The target is a KOW domain-containing protein from Tumebacillus.

Target sequence: MRPHLGQIVLVTQGKETGNYAVIVGIPGPKTVLLADGAKRKSDAPKRKNLAHIQLLPHRDEVLTAELEQKGQVQNALLRGCLNRFKRSFVQSNDEAKRGSDLSGER

Starting minibinder sequence: NKEKKEVKKVVRELKPLFEKEFEKYLKEYGLLKNDDDAEEMFKKLQRITNKYYKKHKVSKRIRELAFVGIVLTMMKLIQEYMVQ

All structures and binding outcomes here are computational predictions, not measurements.

Within the binder, the E39K mutation leaves predicted affinity for the target about the same. Glu39, in helix 2, rests against the target's Pro57, which lysine only grazes, and the binder's Lys54 and Lys60 lose contact with target Asn93 and Val90. The starting design remains the incumbent, the best design so far and the basis for the next candidate.

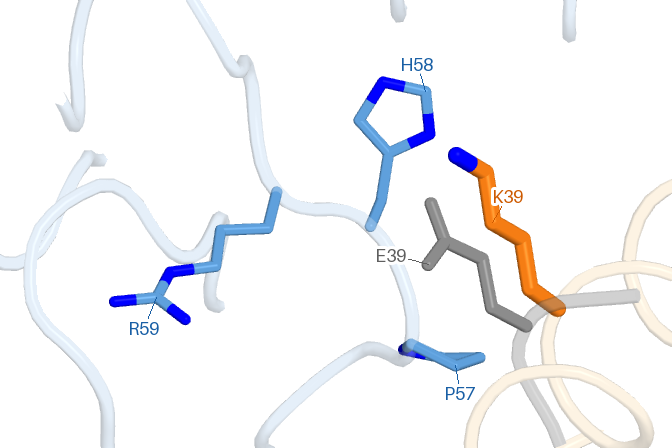
E39K beside target Pro57, His58 and Arg59, with the old side chain in gray, the new one in orange and target residues in blue. In every panel, a dashed line is a polar contact in that particular model; the text goes by what most predictions agree on, which may be fewer bonds.

Predicted binding by the V71Y candidate trails far behind that of the incumbent. Val71, in the binder's helix 3, sits against target Leu56 and Phe89, and with tyrosine there the binder cannot be placed reliably. This hydrophobic spot probably lacks room for a large ring with a polar tip.

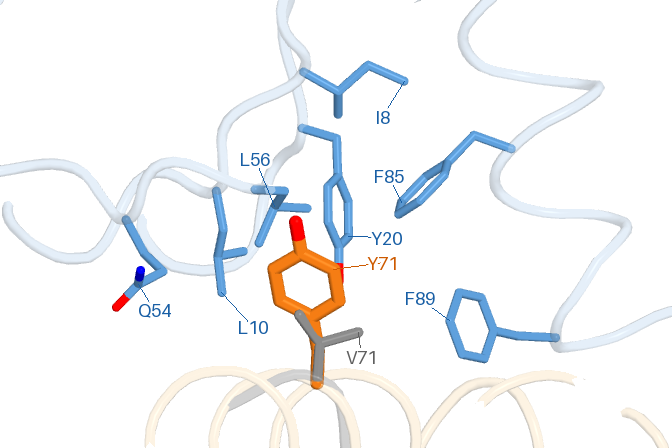
V71Y laid onto the earlier design's pose, among target residues including Leu10, Leu56, Phe85 and Phe89.

When R63K is introduced, the modelled complex is about as tight as before. Lysine preserves this helix 3 position's contact with target Val90 but drops arginine's hydrogen bond to the backbone of target Gln91. Another long, positive side chain seems an adequate substitute, though the incumbent keeps Arg63.

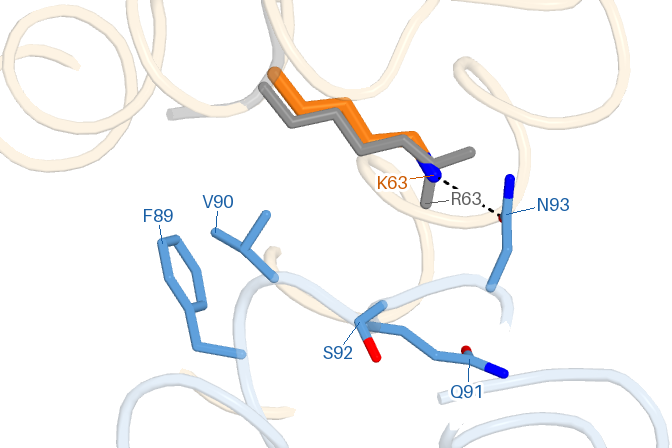
R63K beside the target stretch from Phe89 to Asn93.

With N50H, predicted binding improves over the incumbent. Histidine keeps the hydrogen bond that Asn50 makes from helix 2 to the backbone of target Ser88, and adds contact with target Phe89. The binder's Gln46 also engages Ser88 more fully. The ring may help by adding surface while remaining able to hydrogen-bond, and N50H is carried forward.

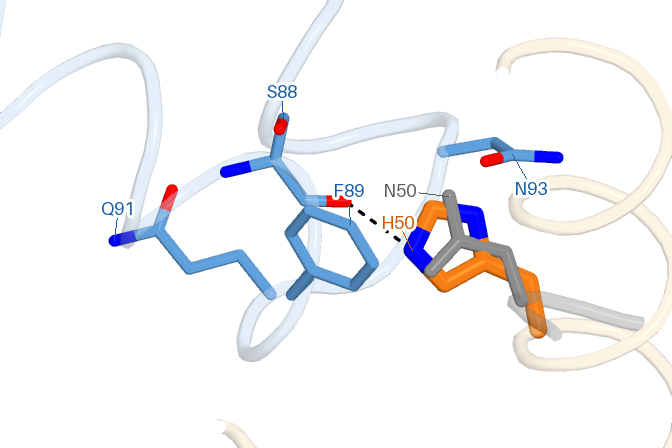
N50H with target Ser88, Phe89, Gln91 and Asn93.

The V68K mutation makes little difference to computed affinity. Val68, in helix 3, touches target Leu10, whereas lysine lies against target Gly18. Elsewhere, binder His50 reaches target Gln91 and binder Arg63 forms a salt bridge with target Glu95, while some contact with target Ser88 and Val90 disappears. These shifts may cancel out, and Val68 stays.

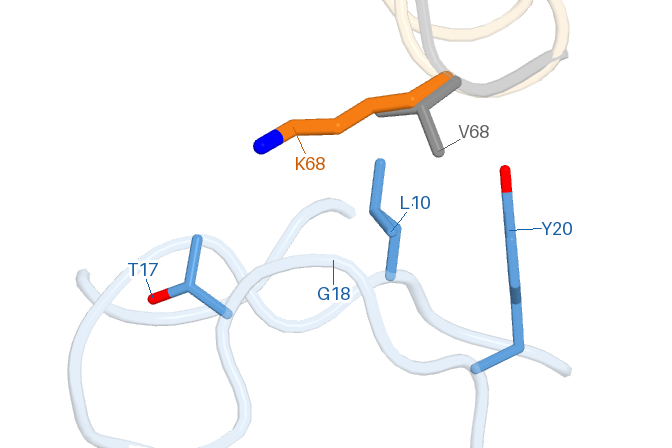
V68K with target Leu10, Thr17, Gly18 and Tyr20.

Binding by the D37A candidate is predicted to surpass that of the incumbent. Neither aspartate nor alanine at this helix 2 position holds a steady contact with the target. Binder His50 gains contact with target Gln91 and binder Arg63 pairs with target Glu95, but V68K does the same without benefit, so the contacts do not explain the gain. Alanine may simply stabilize the helix. D37A joins N50H in the incumbent.

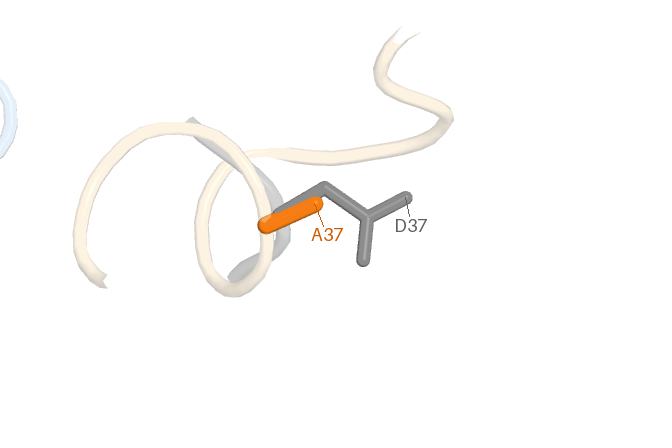
D37A, with no target residue near enough to be drawn.

When F67M is introduced, the modelled complex is much tighter. In the incumbent, Phe67 of helix 3 lies against target Tyr20, Phe85 and Phe89. Methionine keeps these partners and also meets target Lys86. Elsewhere, binder Lys54 reaches target Glu95, and binder Gln46 loses some contact with target Ser88. A flexible hydrophobic chain plausibly fits among the target's rings better than a rigid ring does. The incumbent becomes N50H+D37A+F67M.

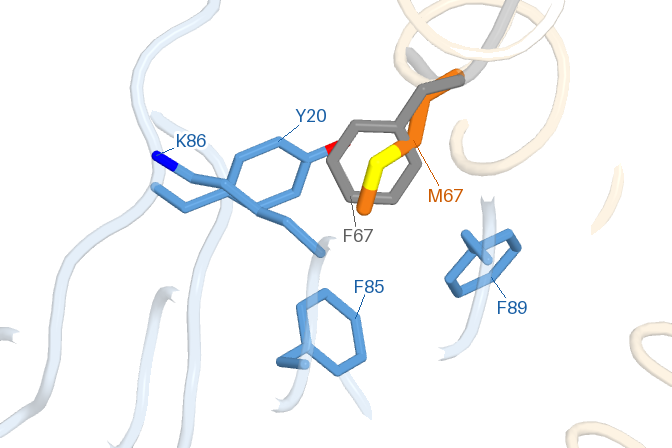
F67M among target Tyr20, Phe85, Lys86 and Phe89.

With Q46E, predicted binding holds steady. Glutamate stays against target Phe89 but loses the hydrogen bond from Gln46, in helix 2, to target Ser88, while binder Lys54 gains a salt bridge with target Asp94. Either the hydrogen bond matters little or the new pairing offsets its loss. The mutation is not kept.

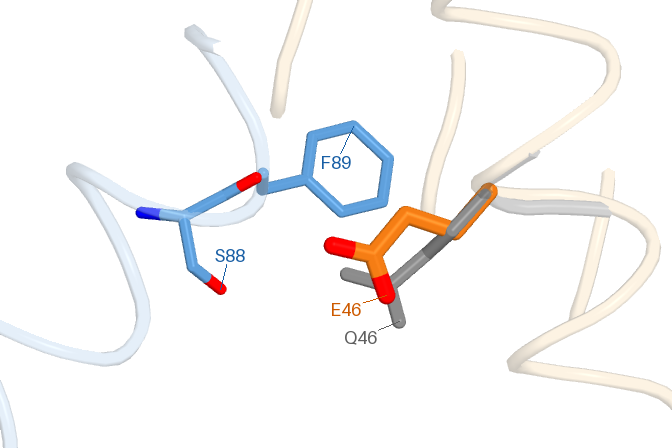
Q46E beside target Ser88 and Phe89.

The D35S mutation does not appreciably alter the binder's expected affinity. Asp35, in helix 2, touches target Met1, and serine has no lasting contact with the target. That suggests the Met1 contact contributes little, and the incumbent is unchanged.

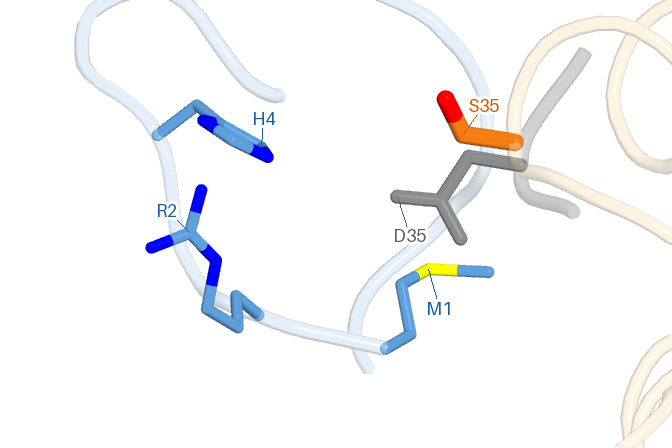
D35S near target Met1, Arg2 and His4.

Computed binding by the Q46Y candidate falls short of the incumbent's. Tyrosine leans on target Ser88 and hydrogen-bonds to its backbone, but gives up the contact with target Phe89 that both glutamine and glutamate make. Binder His50 picks up Phe89, and binder Lys54 trades target Glu95 for Asp94. The bulky ring may suit this spot less well than a slimmer chain.

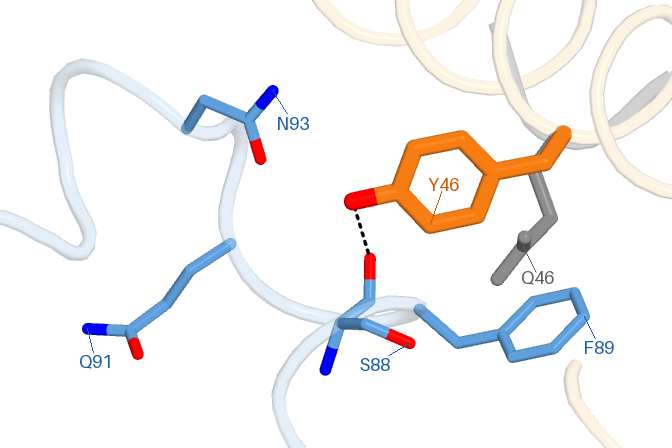
Q46Y with target Ser88, Phe89, Gln91 and Asn93.

When M75L is introduced, the predicted complex is weaker. Met75, in helix 3, spans target Gln54, Leu56 and Pro57. Leucine no longer reaches Pro57, and binder Lys54 also loses target Glu95. Both side chains are hydrophobic, so methionine's longer, unbranched shape is the likely advantage.

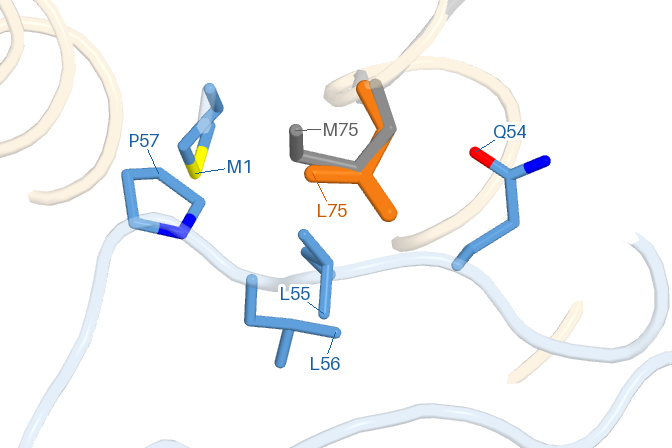
M75L with target Met1 and the stretch from Gln54 to Pro57.

With M67W, modelled binding deteriorates versus the incumbent. Tryptophan retains all of methionine's partners and adds target Leu10, which binder Val71 now touches too. However, binder Val68 loses target Gly18, and binder Lys54 loses target Glu95. As both phenylalanine and tryptophan fare worse than methionine, this site appears to reward adaptable fit over aromatic bulk.

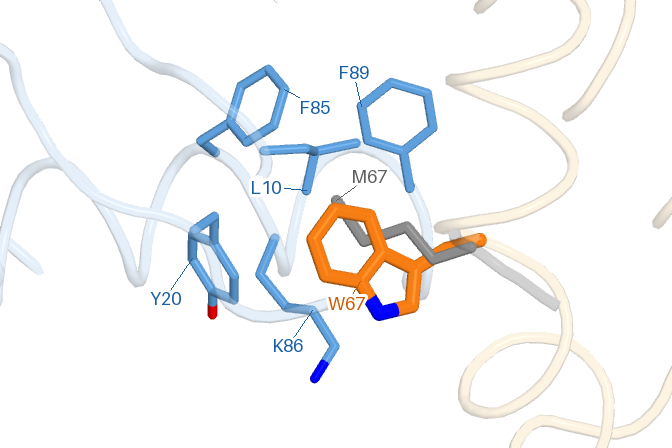
M67W among target Leu10, Tyr20, Phe85, Lys86 and Phe89.

The R63L mutation sharply decreases predicted affinity. In the incumbent, Arg63 lies against target Val90, hydrogen-bonds to its backbone and forms a salt bridge with target Glu95. The leucine candidate has no dependable bound arrangement. Since lysine is tolerated in the starting design, the position probably needs length and positive charge, which leucine lacks.

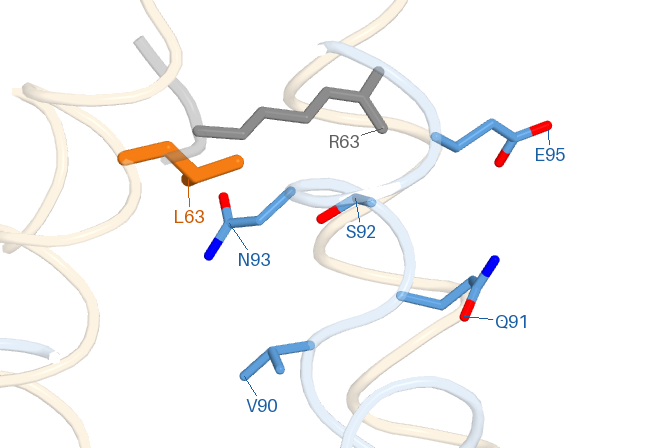
R63L near target Val90, Gln91, Ser92, Asn93 and Glu95.

Binding by the Y53L candidate is computed to lag far behind the incumbent's. Tyr53, in helix 2, only brushes target Phe89 and Val90. Leucine still brushes Phe89, and binder Lys54 loses target Glu95. Such small contact changes do not account for so large a drop, although the ring might brace the binder's helices or position its neighbours.

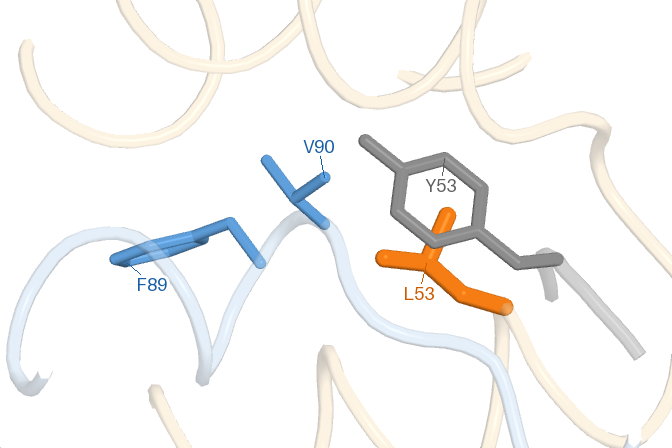
Y53L beside target Phe89 and Val90.

When D35A is introduced, the modelled complex is essentially no tighter or weaker. Like serine, alanine gives up aspartate's contact with target Met1 and finds no steady replacement, again suggesting that this side chain adds little. Asp35 stays.

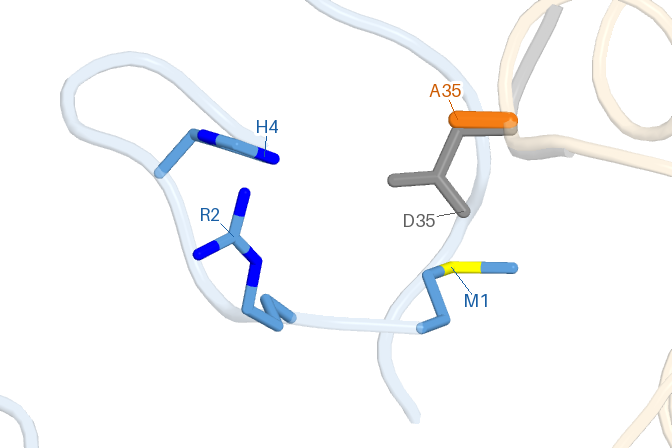
D35A near target Met1, Arg2 and His4.

With F42Y, predicted binding declines. Phe42, in helix 2, nestles against target Pro57, Phe85 and Phe89, and tyrosine loses the Phe85 contact. The added hydroxyl is probably awkward in these nonpolar surroundings and shifts the ring.

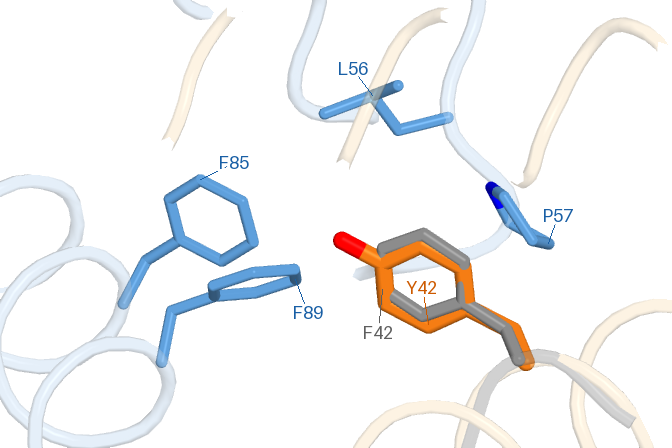
F42Y among target Leu56, Pro57, Phe85 and Phe89.

The A38T mutation leaves expected affinity roughly where it is. Ala38, in helix 2, skims target Met1 and Pro57, while the larger threonine makes fuller contact with Pro57. The extra contact brings no evident benefit, so the incumbent keeps alanine.

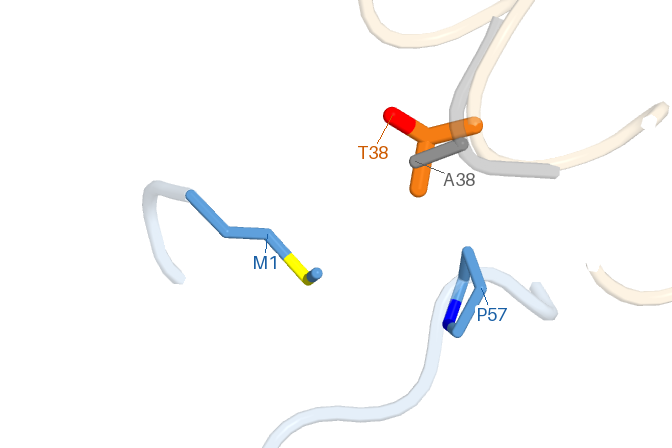
A38T beside target Met1 and Pro57.

Predicted binding by the F42R candidate falls far below that of the incumbent. Arginine replaces the ring that meets target Pro57, Phe85 and Phe89, and no trustworthy model of the complex emerges. Together with F42Y, this suggests a patch that disfavors a polar group and tolerates a charge even less.

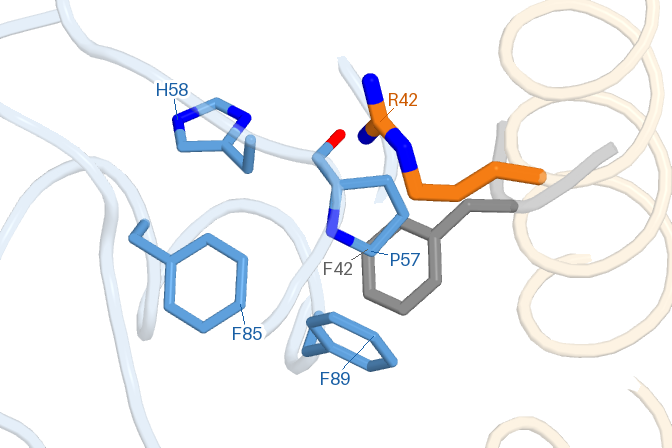
F42R laid onto the earlier design's pose, with target Pro57, His58, Phe85 and Phe89.

The best design overall is N50H+D37A+F67M, which has a confidently modelled interface and is predicted to bind far better than the starting design.

Final sequence: NKEKKEVKKVVRELKPLFEKEFEKYLKEYGLLKNDDAAEEMFKKLQRITHKYYKKHKVSKRIRELAMVGIVLTMMKLIQEYMVQ

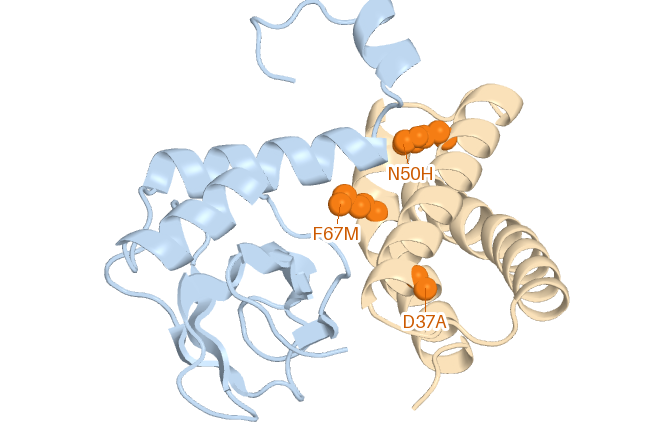
The whole final complex, with the target in pale blue, the binder in pale orange and the side chains changed by N50H+D37A+F67M as orange spheres.

The predictions favor a binder that covers the target's hydrophobic surface around Tyr20, Leu56, Pro57, Phe85 and Phe89 with well-fitted nonpolar side chains: phenylalanine at binder position 42, a small residue such as valine at 71, and flexible methionines at 67 and 75. Beside that patch, they favor histidine at 50, bonding to the backbone of target Ser88, and a long, positive side chain at 63, near target Val90 and Glu95. The binder's Ala37 and Tyr53 are also preferred, perhaps for structural reasons, while positions 35, 38, 39 and 68 tolerate the substitutions tried. The changes to avoid, by these predictions, are aromatic rings at 46, 67 or 71, a hydroxyl or positive charge at 42, and leucine at 53, 63 or 75.